A protein surface studded with arginine, lysine and small polar side chains is an awkward thing to grip. Its charges and hydrogen-bonding groups are comfortable in water, so a binder has to replace the partners it displaces while fitting the few greasy patches in between. The HTH HARE-type domain-containing protein from Phycisphaerales posed this problem across a site made mostly of helices and loops. All the structures and binding effects described here came from computation, and none was measured.

Target sequence: MAKKRMMKKKTARSGKATMKSMSISDLQAELKVRQREVSKLQRRREKLYEQLAAVDSELASLGALSTSGSVLRRPKNEMNLVDSLAKMLSGKTMSVTEAAEQVQKEGYMTTASNFRTIVNQALIRETKVFKKVARGQYTAR

Starting antibody Fv: VH: EVQLQESGPSLVKPSQTLSLTCSVTGVSITDDYWNWIRKFPGNKFEYMGYIDVDGDTLYNPSLKSRISFTRDTSKNQFYLKLNSVTTEDTATYYCAIGLGEIWGAGTTVTVSS VL: DVVMTQSPVSLPVSLGDQASISCRSSQSLLLEYGDNWLHWFLQKPGQSPKLLIYKASDRQSGVPDRFSGSGSGTDFTFKISRVEAEDLGVYFCFQFYYNPTTFGGGTKLEIK

Backbone model:
Amino acid sequence: MAKKRMMKKKTARSGKATMKSMSISDLQAELKVRQREVSKLQRRREKLYEQLAAVDSELASLGALSTSGSVLRRPKNEMNLVDSLAKMLSGKTMSVTEAAEQVQKEGYMTTASNFRTIVNQALIRETKVFKKVARGQYTAR
Amino acid sequence: EVQLQESGPSLVKPSQTLSLTCSVTGVSITDDYWNWIRKFPGNKFEYMGYIDVDGDTLYNPSLKSRISFTRDTSKNQFYLKLNSVTTEDTATYYCAIGLGEIWGAGTTVTVSS
Amino acid sequence: DVVMTQSPVSLPVSLGDQASISCRSSQSLLLEYGDNWLHWFLQKPGQSPKLLIYKASDRQSGVPDRFSGSGSGTDFTFKISRVEAEDLGVYFCFQFYYNPTTFGGGTKLEIK
């Protein structure tokens, strides 16, 4: 989607009229602050992800040795379900049942036993990502 | 506006088959998945299963040997058949779309001699 | 089957009070981080069930913002910030992660 069309959106008169003029150096300083904040959050996110992966590894070890259902190792997917379905369905058409089976064959891991319904929900409710092309047939937009 | 309405007998004898209809208006039944849920005396709900956009079914394992769902897309209806009923099947039966965004009003079925 | 344990069974309140209901599942309902397949509905006397909160914290369309949900994994909470007369009825949680879908035992919200 072209950024230029978004930039042409109507500028609110009161917003423009009330917004104080900033020098180029003021704007550049603000951008650097925001960029530093983004970098800081990205590093924090990476650290939290490593900690989560370590905890998941410990749970998997205990879950592999434990018969208790109260601690369940969660599969770690590189992409969430919607993104996994969208990638798989790019240029392809599938039913809900086919999509649920194929996305797992392509590596999406889950403990959900009601997974077909979860996929059904995604395909029919995420209308910005998926479209129905025929009765019972879905693809990525 | 999407609406669902259950219909069927209010009294069924033990060992018979319970048959219920859910009539849907406001959306095609091929555009969503459709559930049957029942509520026993004492505010206890039991999920019975669904029929999905493809016409494929999923049943509660406790009912799988006795239950079947079908649909008629030309009438925009879907159906519950529960075989070999007992008094323990006495409940209010509901149909619902999706995650229960909309439910029917429910129909009370008594299983009694 | 996943056991859904709801408390309290009965919750007497005065109008305008905050109400809080607990739901605990015997298994984690977390599909992916932030995506919990735990849902809440209300059945008012003589009416059809009405979905209020889905995926633990998302309000269904048309549900007032005095209703909220929170929690993750196995422990979930439903809250009404200020109870109104139209809120009376029985509240249920249910999970849609495991087959069969299972329900809590209900919490009856009633005037003191």

Numbering runs sequentially along each chain. Binder residues are labelled VH or VL, and all others belong to the target. Each variant was built on the parent sequence, meaning the best design up to that point.

## Variant 1: VH Asp54Ser, VH Asp56Tyr, VL Leu31Val

In CDR-H2, VH Asp54 hydrogen-bonded to the backbone of Val96, and VH Asp56 to Thr97. In CDR-L1, VL Leu31 rested against Leu81.

When these changes were introduced, the predicted complex was far weaker, and no reliable binding mode emerged. Losing the carboxylates or shortening the leucine could each have hurt, but their effects could not be separated.

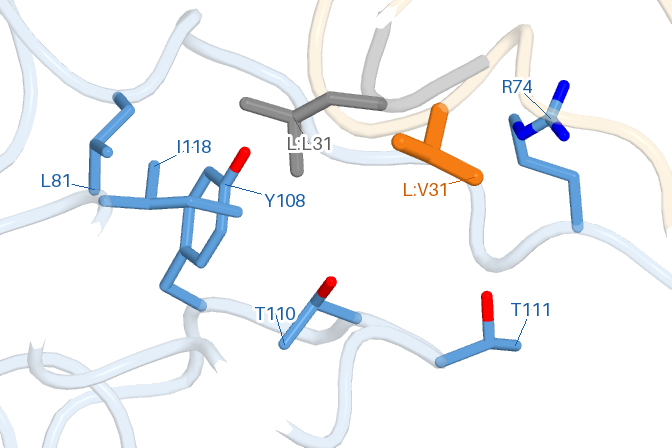
VL Leu31Val near Leu81 and Tyr108, overlaid on the parent's pose, with the old side chain gray, the new one orange and target residues blue. Here and below, any dashes link polar atoms that lie close in one sampled model; only those that persist from model to model count as bonds in the text.

## Variant 2: VH Asp32Arg

VH Asp32, in CDR-H1, formed a salt bridge with Arg125 and lay against Ile124.

With arginine in place, predicted binding was much weaker than for the parent sequence. The antibody had no dependable placement, probably because an attractive charge pair had become a repulsive one.

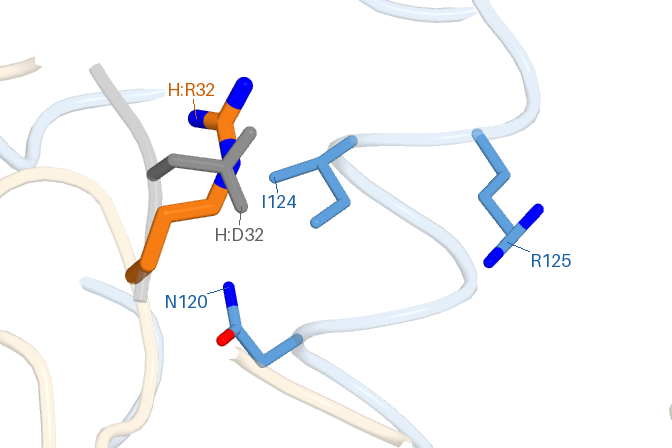
VH Asp32Arg beside Asn120, Ile124 and Arg125.

## Variant 3: VH Tyr33Arg

The neighboring VH Tyr33 lay across Thr117, Asn120, Gln121 and Ile124 on a target helix, hydrogen-bonding to Gln121.

The arginine variant looked like a far worse binder in the model, and its pose was uncertain. A positive charge would likely be costly to bury against a helix that already carried Arg116 and Arg125.

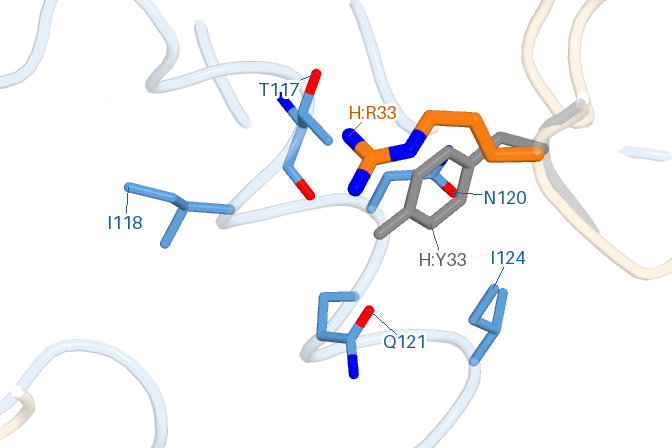
VH Tyr33Arg near Thr117, Asn120, Gln121 and Ile124, superimposed on the parent's pose.

## Variant 4: VH Tyr33Phe

This change kept the ring at the same position and removed the hydroxyl, the side chain's means of hydrogen-bonding to Gln121.

Phenylalanine had essentially no effect on predicted binding, and the parent sequence was retained. The ring still covered Thr117 and Asn120 but lost Gln121 and Ile124. Uncharged bulk apparently mattered more here than the hydrogen bond.

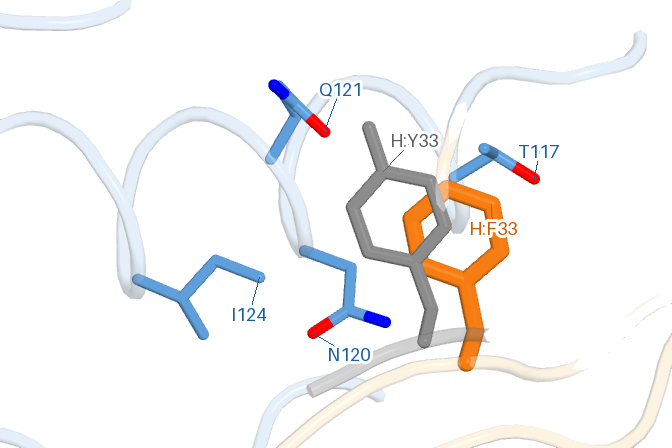
VH Tyr33Phe with Thr117, Asn120, Gln121 and Ile124.

## Variant 5: VH Tyr50Ile, VH Leu99Arg, VH Glu101Lys

VH Tyr50, in CDR-H2, leaned on Arg116 and Thr117 and hydrogen-bonded to both. In CDR-H3, VH Leu99 touched Gln121 and VH Glu101 paired with Arg125.

The model said these changes greatly weakened the interface, leaving no credible pose. Added positive charge near Arg125 was a plausible cause, echoing VH Asp32Arg, though losing the tyrosine may also have contributed.

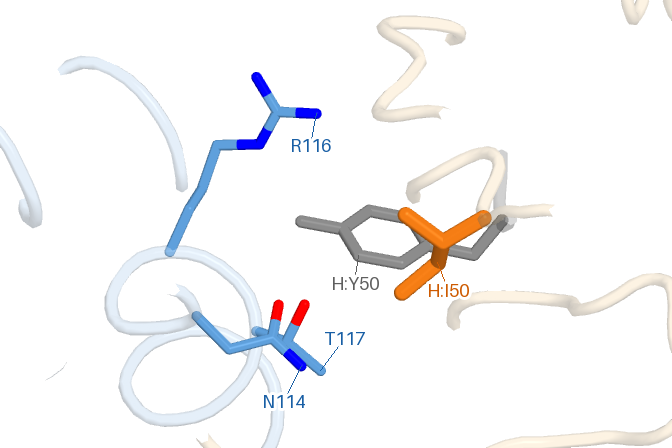
VH Tyr50Ile near Asn114, Arg116 and Thr117, overlaid on the parent's pose.

## Variant 6: VL Leu30Val, VL Glu32Asp, VL Tyr97Ala

VL Leu30 touched Arg74 and bonded to it through its backbone. VL Glu32 sat against Asn80 and hydrogen-bonded to Tyr108 and the Leu81 backbone. In CDR-L3, VL Tyr97 covered Thr111 and Ala112, hydrogen-bonded to Thr111, and paired its backbone with those of Ser113 and Asn114.

When all three were shortened, the computed complex was far weaker and had no settled geometry. Alanine removed the most side chain, making it a suspect, although it was not tested alone.

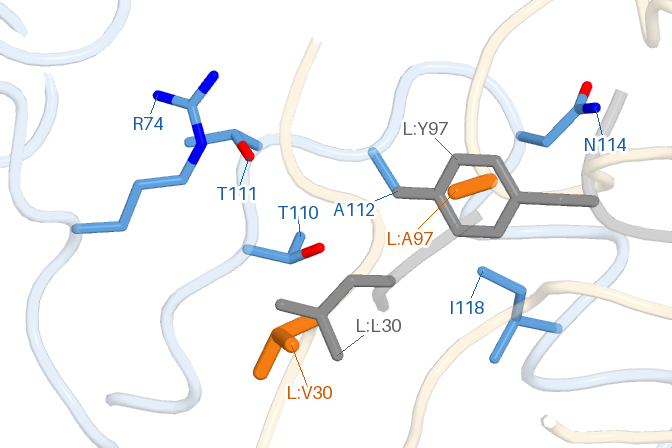
VL Tyr97Ala and VL Leu30Val, with Arg74, Thr111, Ala112 and Asn114.

## Variant 7: VH Tyr33Leu, VL Leu30Gln, VL Asn99Ser

VH Tyr33 still spanned the helix from Thr117 to Ile124, and VL Leu30 met Arg74. VL Asn99, in CDR-L3, made a backbone hydrogen bond to Ser113.

With these changes in place, predicted binding was stronger, and this became the parent sequence. VH Leu33 touched Thr117, VL Gln30 only grazed Arg74, and VL Ser99 kept the backbone bond. VH Tyr50 stopped resting on Thr117. These thinner contacts did not explain the gain, but they suggested that VH position 33 could do without a ring.

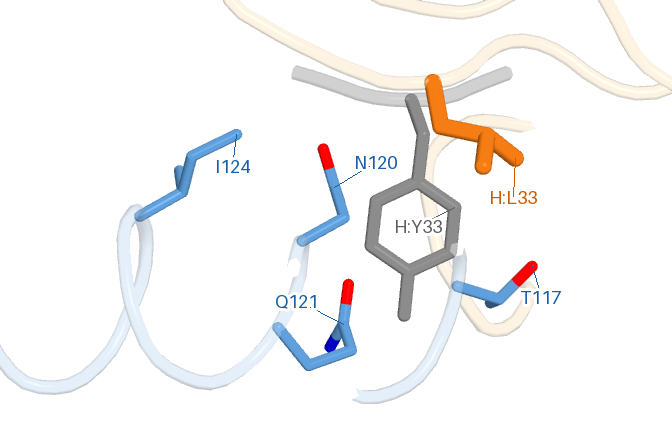
VH Tyr33Leu beside Thr117, Asn120, Gln121 and Ile124.

## Variant 8: VL Ser28Arg, VL Gln30Asp, VL Tyr97Phe

VL Ser28 and VL Gln30 only brushed Arg74. VL Tyr97 retained its hold on the target loop, including the Thr111 hydrogen bond, and now reached Ile118 too.

This variant looked like a much poorer binder, with no trustworthy predicted pose. The missing tyrosine hydroxyl may have mattered, but so might the new charges near Arg74.

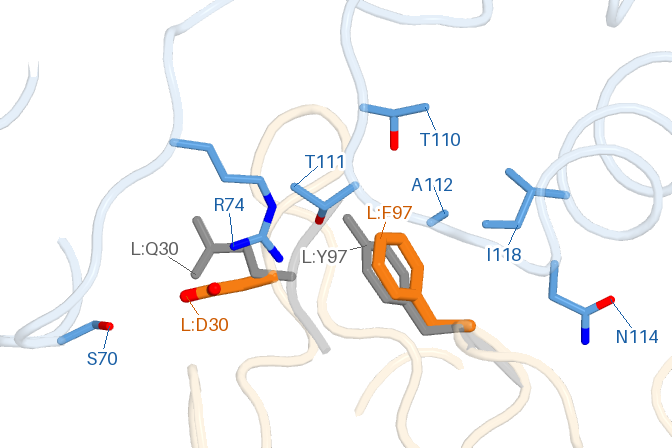
VL Tyr97Phe and VL Gln30Asp, with Arg74, Thr110, Thr111 and Ile118, superimposed on the parent's pose.

## Variant 9: VL Glu32Asp

VL Glu32, in CDR-L1, lay against Asn80 and hydrogen-bonded to Tyr108 and the Leu81 backbone.

Introduced alone, aspartate left predicted binding about the same and was not carried forward. It preserved those contacts and also nestled against Tyr108, while VH Tyr50 gained a hydrogen bond to Thr117. Either acid seemed able to reach, which pointed toward the other changes as the trouble in variant 6.

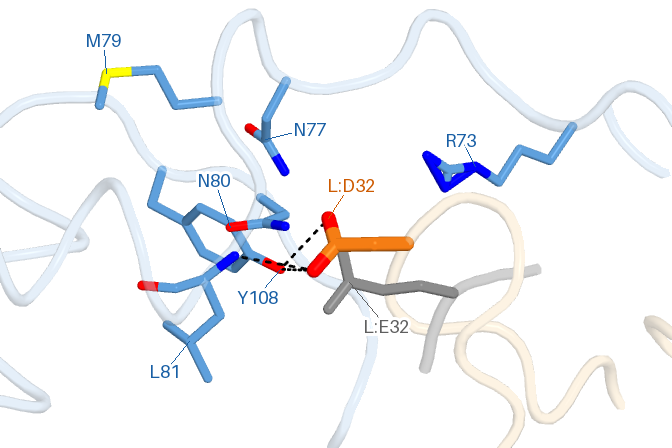
VL Glu32Asp among Asn80, Leu81 and Tyr108.

## Variant 10: VL Phe96Met

VL Phe96, in CDR-L3, set its ring against Thr117 and hydrogen-bonded to Asn114 through its backbone.

The model said methionine strengthened the interface, and it joined the parent sequence. The backbone bond survived while the Thr117 contact disappeared. Elsewhere, VH Asp56 regained its hydrogen bond to Thr97, and VL Ser99 settled against Asn114. A slimmer, flexible side chain may have let the surrounding loops seat better.

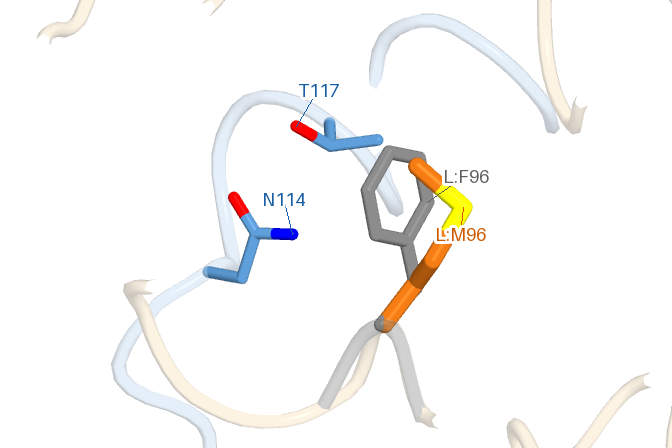
VL Phe96Met next to Asn114 and Thr117.

## Variant 11: VH Asp31Tyr, VL Met96Tyr, VL Tyr97Gln

VH Asp31, in CDR-H1, formed a salt bridge with Lys132, and VL Met96 bonded to Asn114 through its backbone. VL Tyr97 lay against Thr111, Ala112 and Ile118, with hydrogen bonds along the loop from Thr110 to Asn114.

When these changes were introduced, the modelled complex was far weaker and could not be placed reliably. The lost salt bridge, the restored bulk at VL position 96 and the missing ring beside it were all possible causes.

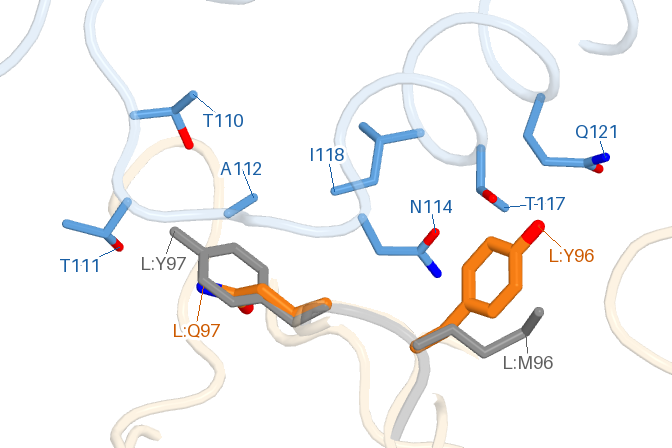
VL Tyr97Gln and VL Met96Tyr near Thr111, Asn114, Thr117 and Ile118, overlaid on the parent's pose.

## Variant 12: VH Leu33Lys, VH Tyr50His, VL Tyr97Met

VH Leu33 rested on Thr117 and Asn120, while VH Tyr50 now only skimmed Asn114, Arg116 and Thr117. VL Tyr97 still gripped the target loop and touched Ile118.

With this trio in place, predicted binding was much weaker, and the pose was unresolved. Lysine brought positive charge to the position where arginine had fared badly, and methionine could not reproduce tyrosine's side-chain hydrogen bonding. Either might have been enough.

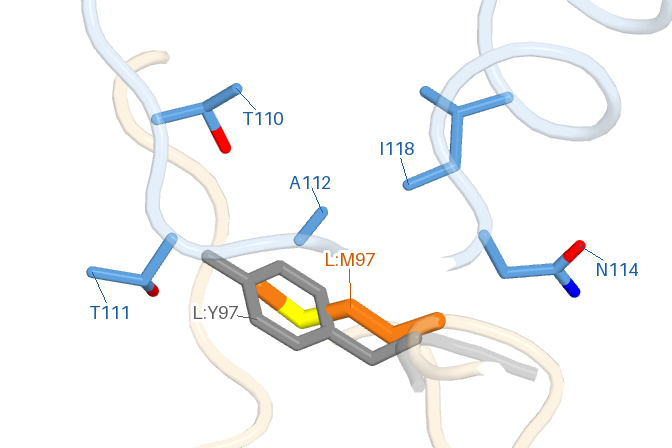
VL Tyr97Met near Thr110, Thr111, Ala112 and Ile118, superimposed on the parent's pose.

## Variant 13: VH Asp56Glu, VH Thr57Tyr, VL Ser99His

VH Asp56 hydrogen-bonded to Thr97, whereas VH Thr57 had no persistent target contact. VL Ser99 touched Asn114 and made a backbone bond to Ser113.

This variant looked like a better binder in the prediction and became the parent sequence. VL His99 kept the same contacts, VH Glu56 merely grazed Thr97 and Arg116, and VH Tyr57 found no lasting partner. VH Thr30 came to rest against Arg135. The contacts offered no clear explanation, and no individual change could be credited.

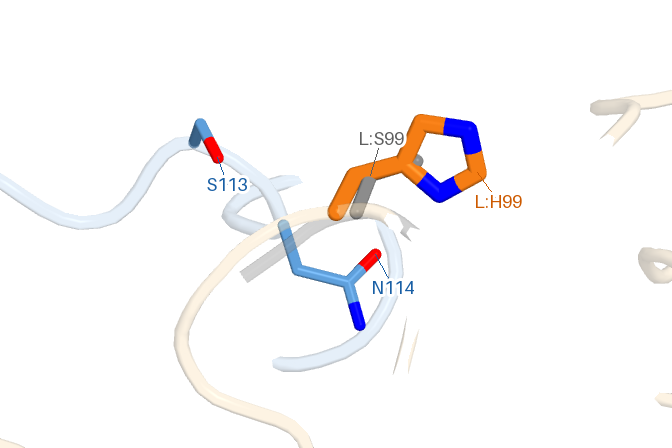
VL Ser99His beside Ser113 and Asn114.

## Variant 14: VL Tyr97Gly, VL Tyr98His, VL His99Thr

These changes ran consecutively along CDR-L3. VL Tyr97 hydrogen-bonded to Thr110 and Thr111 and paired backbones with Ser113 and Asn114. VL Tyr98 lightly touched that loop, and VL His99 met Ser113 and Asn114.

Together they severely impaired predicted binding, and no convincing pose remained. Glycine removed the ring and probably loosened the paired backbone, although the neighboring changes could have shared the blame.

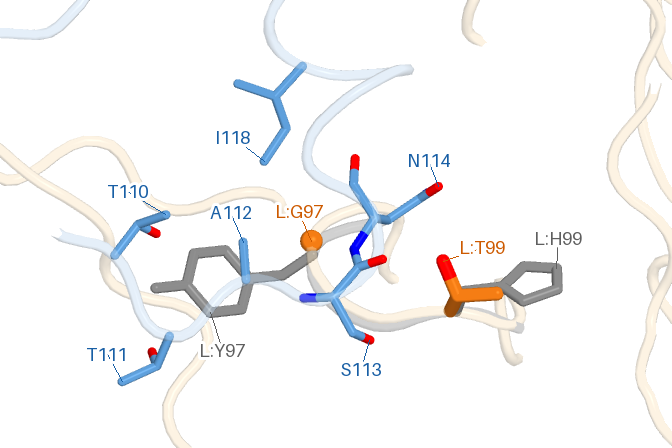
VL Tyr97Gly and VL His99Thr along the loop from Thr110 to Asn114, overlaid on the parent's pose.

## Variant 15: VH Asp31Glu, VH Leu58Val, VL Ser28Leu

VH Asp31 paired with Lys132, VH Leu58 in CDR-H2 brushed Asn114, and VL Ser28 had no consistent target contact.

The model said these changes weakened the interface, so they were dropped. VH Glu31 kept the salt bridge and lay against Lys132, VH Val58 lost touch with the target, and VL Leu28 grazed Ala53 and Ser57, outside the main site. VL Tyr97 lost its hydrogen bond to Thr110, which may have contributed to the decline.

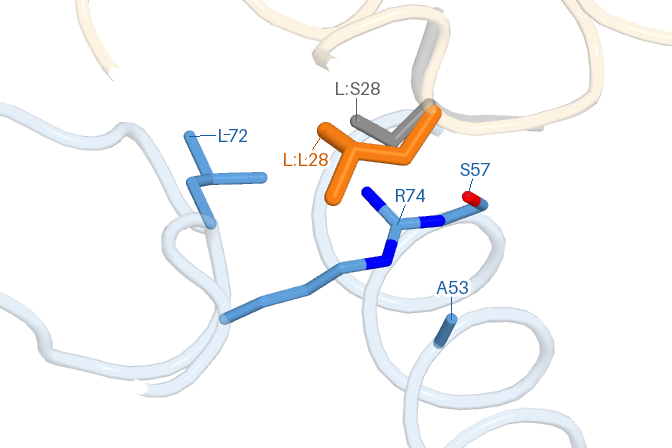
VL Ser28Leu with Ala53, Ser57, Leu72 and Arg74, with the parent binder laid onto the variant's pose.

## The resulting design

Variant 13 was the best overall, with a confidently modelled interface and far better predicted binding than the start. It carried VH Tyr33Leu, VH Asp56Glu, VH Thr57Tyr, VL Leu30Gln, VL Phe96Met and VL Asn99His.

Final sequence: VH: EVQLQESGPSLVKPSQTLSLTCSVTGVSITDDLWNWIRKFPGNKFEYMGYIDVDGEYLYNPSLKSRISFTRDTSKNQFYLKLNSVTTEDTATYYCAIGLGEIWGAGTTVTVSS VL: DVVMTQSPVSLPVSLGDQASISCRSSQSLQLEYGDNWLHWFLQKPGQSPKLLIYKASDRQSGVPDRFSGSGSGTDFTFKISRVEAEDLGVYFCFQMYYHPTTFGGGTKLEIK

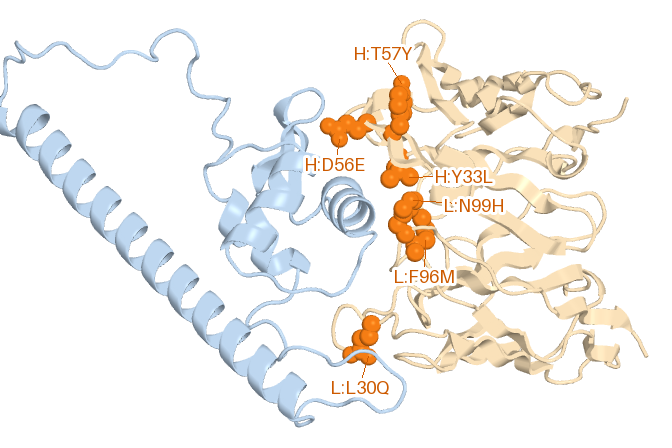
The whole final complex, with the target pale blue, the binder pale orange and side chains that differ from the start as orange spheres.

## What this target wants

The predictions favored acids facing the target's basic residues: VH Asp31 at Lys132, VH Asp52 at Arg116, and VH Asp32 and VH Glu101 at Arg125. VH Asp54 added hydrogen bonds at Val96 and Thr97, and either acid at VL position 32 served Leu81 and Tyr108.

Between those charges, they favored uncharged, hydrophobic side chains. VH position 33 accepted tyrosine, phenylalanine or leucine over Thr117. VH Val53, VH Leu99, VL Leu31 and VL Trp37 supplied further packing, though none was varied alone.

CDR-L3 held Ser113 and Asn114 largely through its backbone, with methionine preferred to phenylalanine at VL position 96 and room for different polar residues at VL position 99. VL Tyr97 contributed both a ring and a hydroxyl. Every variant replacing it scored far worse, although always with other changes present.

The predictions therefore favored keeping that tyrosine, preserving the salt bridges, and avoiding positive charge at VH positions 32 and 33, and probably in CDR-H3 as well.